The binder covers a largely helical surface on the RNase III domain of Helicobacter pylori ribonuclease 3, where aliphatic and aromatic side chains lie among several lysines. It is a 66-residue minibinder that meets this surface with its first two helices and the adjoining loops. All structures and binding outcomes described here come from computation, not from measurement.

Target sequence: YLTLEKALGYSFKDKRLLEQALTHKSCKLALNNERLEFLGDAVLGLVIGELLYHKFYQYDEGKLSKLRASIVSAHGFTKLAKAIALQDYLRVSSSEEISNGREKPSILSSAFEALMAGVYLEAG

Starting binder sequence: RANLAVRPLFGLLVAIEEMEDNEPEDIDAYIDAIAEYLRDPGMSEAEFERLAREVIERIRERRARR

A model of the two together, with the target as the first chain:
């Protein structure tokens, strides 16, 4: 995990939280990243929303919402996930491995959001 | 507050601070710049700020030619 944490600029105090963020529901484990993904979506939405609110103070709500949606996207988060090589750290089932699940945008974007939630829970 | 010293969040901060009037296709350029920052753990914050400004300059030049 040392290389991943260097790319993040953050070292997890509780490695189990990091492992949970990297665990896809296909593993059928007691803990997986679904709840962290839920939280991460909210955290990233808030962070990005606040940045946009201040930067584009002349935009109405509709323009702000549209811009946030284009940034907070599976496509965008998949690119960021691949940039930190997140696919190499994912835990998926044998079935997902065979179907190249580590490269699926939905799995990568969910893990990225879950990872940000993990950072939020520890650093926030 | 989220910890903006985390490299993905810092990347988002800088990219948004450099953004101007945005079209959907312009967002990908900023995401790609953040991705470049993340791929290079040795890239300083100042170097990334320069990269983000280059993105906005390319967008401005493209718009000026229309």
């Amino acid at each position: 995990y040392l290389t991943l944490e260097k790319a993040l600029g953050y070292s997890f105090k509780d490695k189990r939280l990091l492992e949970q963020a990297l665990t896809h529901k296909s593993c059928k484990l007691a803990l997986n990243n679904e709840r962290l993904e839920f939280l991460g979506d909210a955290v990233l939405g808030l962070v990005i929303g606040e940045l946009l609110y201040h930067k584009f103070y002349q935009y109405d709500e509709g323009k702000l919402s549209k811009l946030r949606a284009s940034i907070v996207s599976a496509h965008g988060f998949t690119k960021l996930a691949k940039a930190i090589a997140l696919q190499d750290y994912l835990r998926v089932s044998s079935s997902e491995e065979i179907s190249n699940g580590r490269e699926k945008p939905s799995i990568l974007s969910s893990a990225f959001e879950a990872l940000m939630a993990g950072v939020y829970l520890e650093a926030g | 507050r989220a910890n903006l010293a985390v490299r993905p969040l810092f990347g988002l901060l800088v990219a948004i601070e450099e953004m101007e009037d945005n079209e959907p296709e312009d967002i990908d350029a900023y995401i790609d710049a953040i991705a470049e920052y993340l791929r290079d753990p040795g890239m300083s914050e100042a170097e990334f700020e320069r990269l983000a400004r280059e993105v906005i300059e390319r967008i401005r030049e493209r718009r000026a030619r229309r």

Every mutation is made in the binder, and each design is compared with the working design, the best-ranked sequence up to that point.

## Design 1: position 16

Mutating Ile16 to Asn gives a far poorer predicted binder. In the first helix, Ile16 rests against target Leu51, Leu52, Lys55 and Ile71, whereas the variant cannot be placed reliably on the target. A polar amide probably suits this mostly hydrophobic site badly, and Ile16 stays.

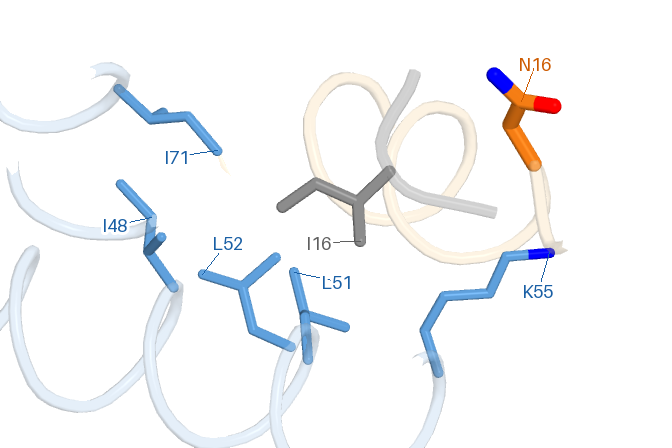
Ile16 to Asn, laid onto the earlier pose near target Leu51, Leu52, Lys55 and Ile71, with the old side chain gray, the new one orange and target residues blue. Here and below, any dashes link polar atoms that lie close in one sampled model; the text goes by what most predictions agree on, which may be fewer bonds.

## Design 2: position 1

Arg1 to Ser ranks better and gives the new working design. The N-terminal arginine has no consistent partner, and serine only grazes target Ala123 and Gly124. Such light contact explains little, though a small residue may be easier to accommodate here.

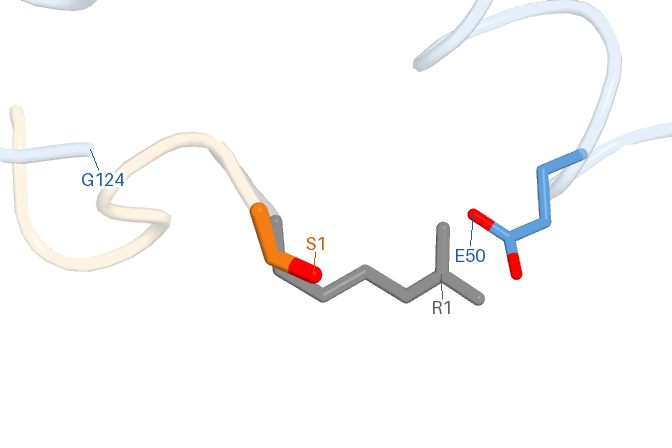
Arg1 to Ser, with target Glu50 and Gly124.

## Design 3: position 31

Ile31 to His leaves the ranking about level and is not kept. Isoleucine, in the second helix, lies against target Gly76 and Lys79. Histidine retains Gly76 but trades Lys79 for target Ile71, adding a hydrogen bond to its backbone, while binder Val6 gains contact with target Val119. The gains and losses may offset each other.

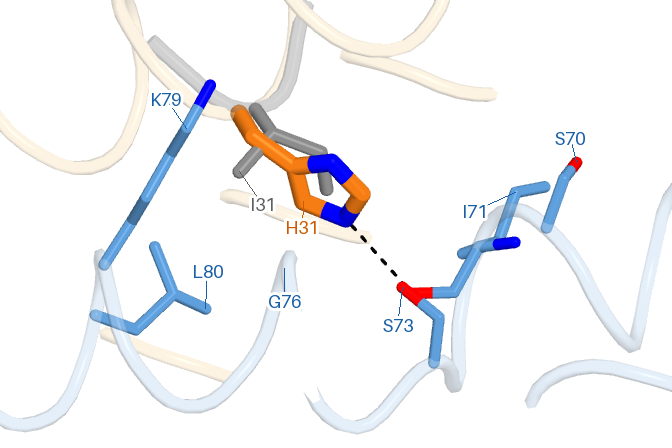
Ile31 to His beside target Ile71, Gly76 and Lys79.

## Design 4: position 39

Arg39 to Ala is predicted to be harmless but no improvement, so the working design stands. This second-helix arginine leans on target Ala83, which alanine scarcely reaches. The long, charged side chain appears dispensable.

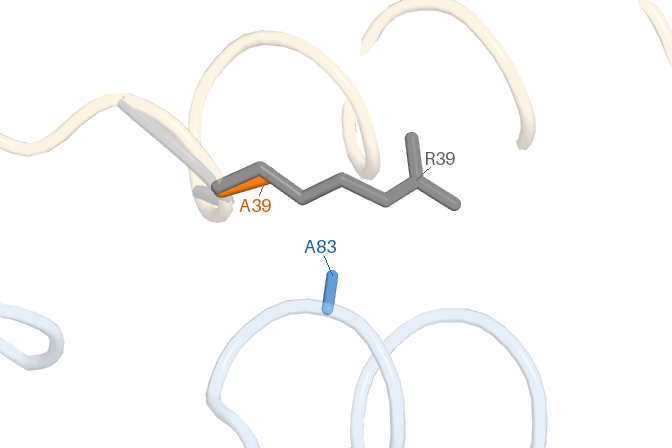
Arg39 to Ala opposite target Ala83.

## Design 5: positions 9, 22 and 39

Together, Leu9 to Met, Asn22 to Pro and Arg39 to Ala make a better predicted binder, and all are carried forward. In the first helix, Leu9 contacts target Met116, while the more flexible methionine reaches target Leu44 and Val47. In the loop between the helices, Asn22 merely brushes target Phe56, Tyr59 and Leu67; proline settles against Phe56 and Leu67, as binder Met19 loses Phe56. Proline may also stiffen the loop. Since Ala39 alone changes little, the gain probably comes from Met9, Pro22 or both.

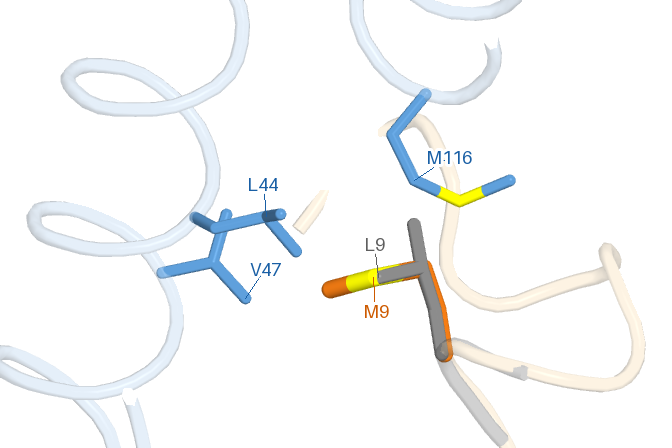
Leu9 to Met among target Leu44, Val47 and Met116.

## Design 6: positions 7 and 31

With Arg7 to Trp and Ile31 to Tyr, the design is predicted to bind more weakly and is set aside. Tryptophan, early in the first helix, keeps the backbone pairing with target Leu8 but lacks arginine's hydrogen bond to the backbone of target Ala7. Tyrosine bonds to the backbone of target Ile71 and reaches target Leu80. Binder Leu38 loses Leu80, and binder Pro41 loses target Lys6. Either bulky ring could be responsible.

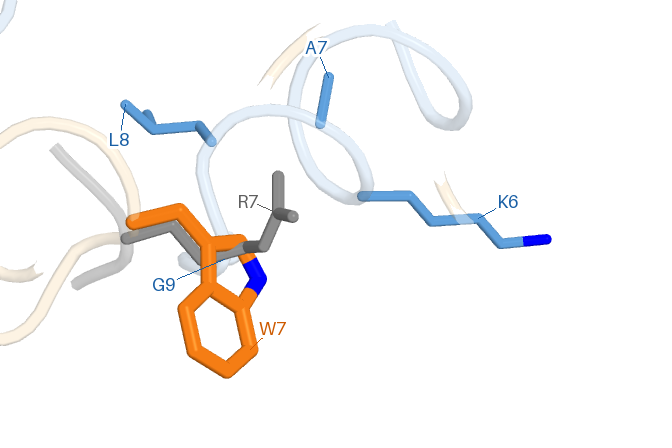
Arg7 to Trp alongside target Lys6, Ala7, Leu8 and Gly9.

## Design 7: position 35

Ala35 to Asp ranks far worse, so alanine remains. From the second helix, it lightly touches target Lys79, Leu80 and Ala83. Aspartate presses on Ala83, while binder Asp28 loses its salt bridge to target Lys79 and binder Ile31 leaves target Gly76. New packing by binder Leu4 and Leu12 does not compensate. A larger, charged group probably disturbs the seating of this helix.

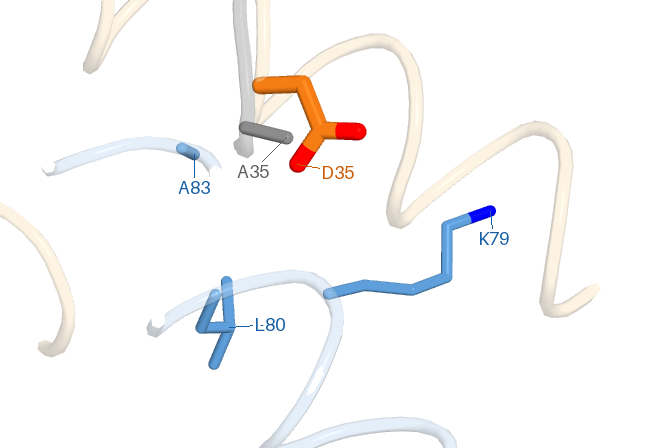
Ala35 to Asp facing target Lys79, Leu80 and Ala83.

## Design 8: positions 3 and 31

Predicted binding is essentially unchanged by Asn3 to Ser with Ile31 to Val, and neither is retained. In the N-terminal loop, asparagine sits against target Val119 and Tyr120, which serine only skims. Valine preserves the contacts with target Gly76 and Lys79. Added packing by binder Ala2, Leu4 and Leu12 may make up for the lighter contact at position 3.

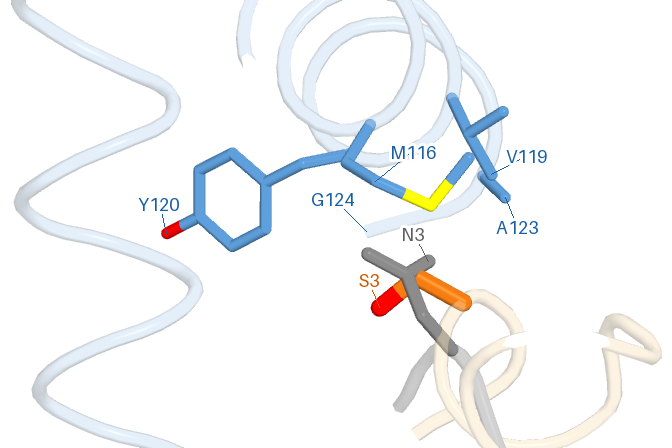
Asn3 to Ser near target Val119, Tyr120, Ala123 and Gly124.

## Design 9: positions 6, 28 and 35

The combination of Val6 to Phe, Asp28 to Glu and Ala35 to Leu is predicted to be very harmful and is dropped. Loop position 6 shifts from target Tyr10 to Leu8 and Met116. Leucine lies firmly against target Lys79, Leu80 and Ala83, but its helix loses other contacts: Glu28 lacks aspartate's bonds to target His75 and Lys79, and binder Ile31 leaves target Gly76 and Lys79. Bulk at position 35 may prop the helix away, although no mutation is isolated here.

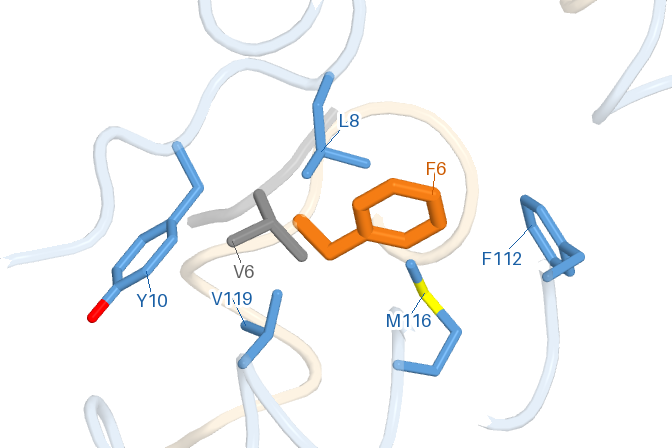
Val6 to Phe with target Leu8, Tyr10 and Met116.

## Design 10: position 28

On its own, Asp28 to Glu ranks about the same and is not adopted. The longer acid keeps the hydrogen bond to target His75 and the salt bridge to target Lys79, though binder Ile31 loses target Gly76. The previous design's decline therefore probably involves Phe6 or Leu35.

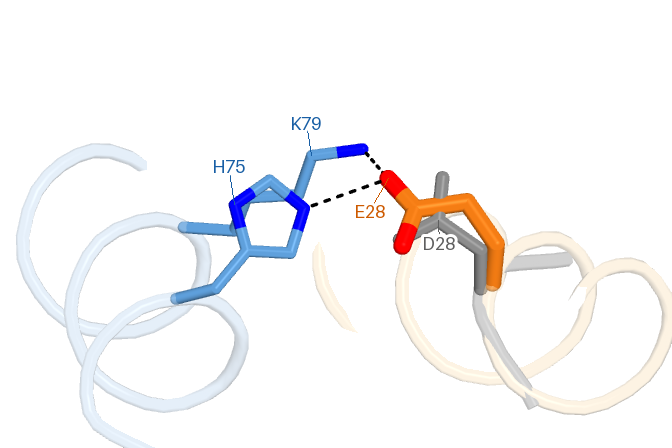
Asp28 to Glu beside target His75 and Lys79.

## Design 11: positions 3 and 31

A binder carrying Asn3 to Phe and Ile31 to His is predicted to bind more tightly and becomes the working design. Phenylalanine keeps target Val119 and Tyr120 and extends to Val43 and Met116, a nonpolar patch well suited to an aromatic ring. Histidine again bonds to the backbone of target Ile71, and binder Ile16 exchanges target Lys55 for Ile48. Because His31 alone is neutral in design 3, Phe3 is the likelier source of the gain, though the surrounding sequence now differs.

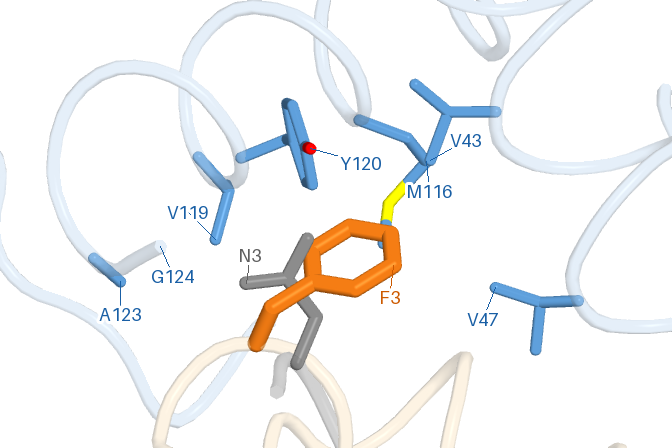
Asn3 to Phe among target Val43, Met116, Val119 and Tyr120.

## Design 12: positions 2, 7 and 35

Ala2 to Leu, Arg7 to Asn and Ala35 to Gln yield a much poorer predicted binder, and none is kept. Beforehand, Ala2 contacts target Ala123, Arg7 bonds to the backbone of target Ala7 and Leu8, and Ala35 sits close to target Ala83. The variant has no dependable pose, so its contacts cannot identify the cause. Crowding at position 35 would agree with designs 7 and 9.

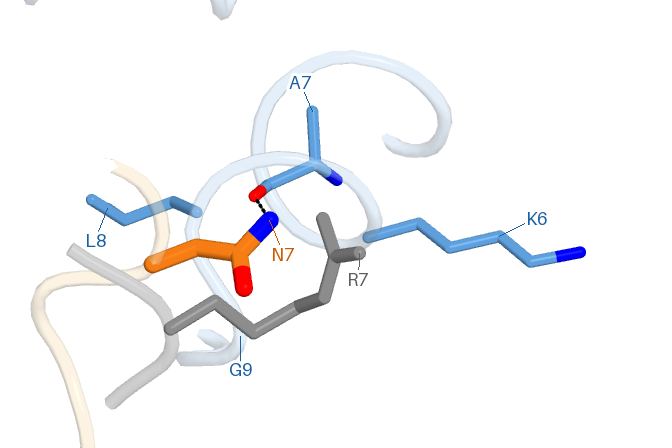
Arg7 to Asn with target Lys6, Ala7, Leu8 and Gly9.

## Design 13: positions 6 and 17

Val6 to Met with Glu17 to Gln is predicted to be neutral, leaving the working design in place. Methionine keeps target Val119 and swaps Tyr10 for Met116; meanwhile binder Ala2 picks up target Tyr10 and binder Met9 loses target Met116. Position 17, in the first helix, bonds to target Lys55 through its backbone, which glutamine does equally.

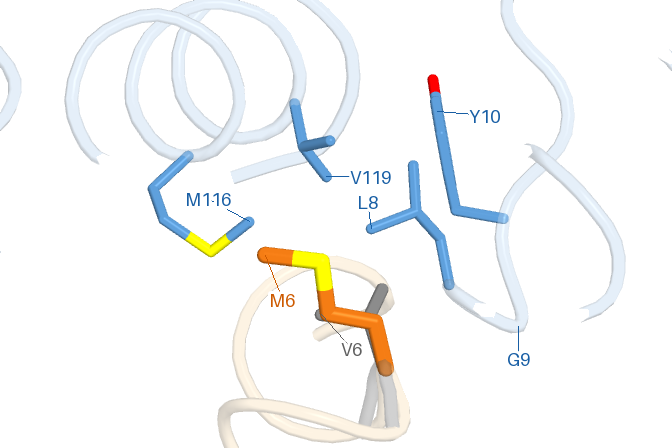
Val6 to Met near target Tyr10, Met116 and Val119.

## Design 14: position 12

The ranking hardly moves with Leu12 to Phe, so leucine stays. From the first helix it contacts target Ile48, and the ring additionally reaches target Ile71, Phe77 and Leu80. Binder Phe3 and Ile16 also gain contacts. There is evidently room for a larger hydrophobe, but the contacts do not explain why it brings no benefit.

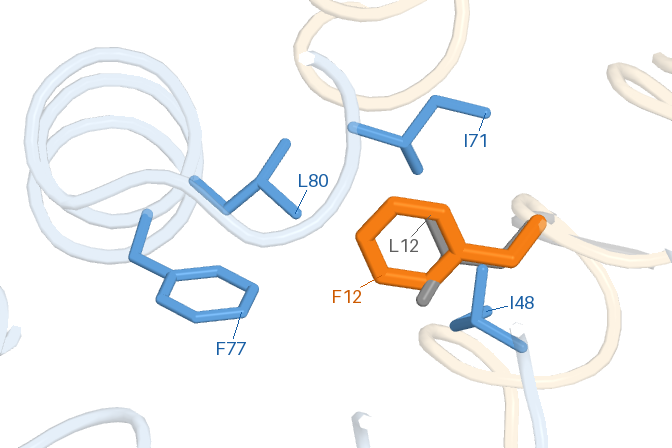
Leu12 to Phe among target Ile48, Ile71, Phe77 and Leu80.

## Design 15: position 1

Ser1 to Tyr is predicted to bind far more weakly and is discarded. Serine in the working design hydrogen-bonds to the backbone of target Gly124. Tyrosine lies on target Val47 instead, and the backbones of binder Ala2 and Phe3 bond to Gly124. These contacts do not obviously account for so large a drop, but serine's advantage over both arginine and tyrosine suggests a preference for small size.

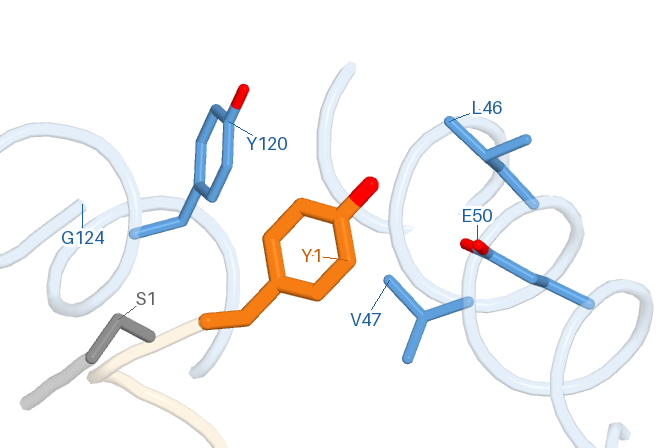
Ser1 to Tyr with target Val47, Glu50 and Gly124.

## Design 16: positions 5, 6 and 12

Ala5 to Gly, Val6 to Ser and Leu12 to Met together rank about level and are not carried forward. Loop position 5 has no stable target contact in either form. Serine gives up valine's packing against target Tyr10 and Val119 for glancing contacts, while binder Ala2 takes up Tyr10. Methionine keeps target Ile48 and adds Phe77. These positions seem tolerant, although opposing effects could cancel.

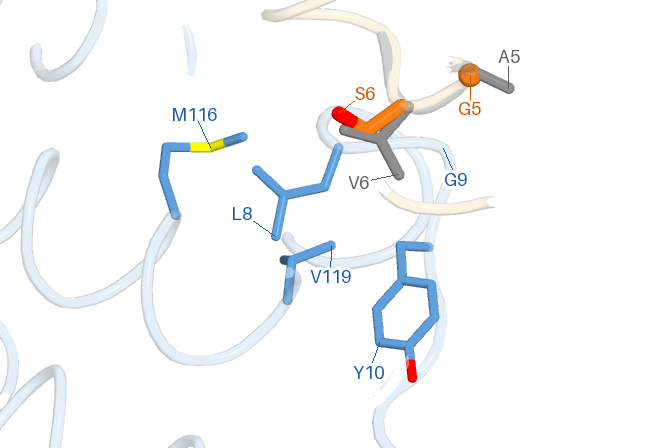
Val6 to Ser and Ala5 to Gly near target Leu8, Tyr10, Met116 and Val119.

## The final design and the target's preferences

Design 11 is the best overall, ranking far above the start with a confidently predicted interface. It carries Arg1 to Ser, Asn3 to Phe, Leu9 to Met, Asn22 to Pro, Ile31 to His and Arg39 to Ala.

Final binder sequence: SAFLAVRPMFGLLVAIEEMEDPEPEDIDAYHDAIAEYLADPGMSEAEFERLAREVIERIRERRARR

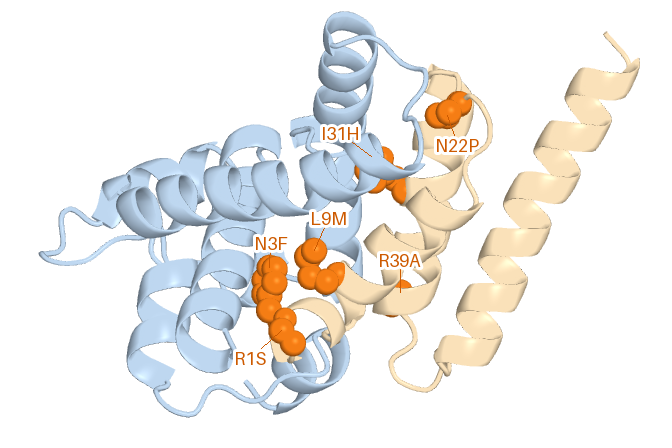
The final complex, with the target pale blue, the binder pale orange and side chains that differ from the start as orange spheres.

The predictions favor an extended hydrophobic face. Binder Ile16 appears central, lying against target Ile48, Leu51, Leu52 and Ile71, with Pro8, Met9, Leu12 and Leu13 continuing the binder's nonpolar stripe. The better designs extend it into the loops, with an aromatic residue at position 3 against target Val43, Met116, Val119 and Tyr120, and proline at position 22 against target Phe56 and Leu67, although neither is tested alone. In the binder's second helix, Ile27 covers target Leu67 and Ile71, and Ile34 and Leu38 cover target Leu80.

Polar contacts border this face in the model. Binder Ser1, Arg7 and His31 hydrogen-bond to the target backbone, and acids at binder positions 28 and 32 pair with target Lys79. Either acid serves at position 28, and binder positions 6, 12, 31 and 39 accept some variation.

The predictions argue against a polar replacement such as asparagine at binder position 16 and a large residue at position 1. They also favor keeping Arg7, though it is only ever replaced alongside other mutations. Position 35 is best left as alanine, since every design with a larger side chain there ranks far worse.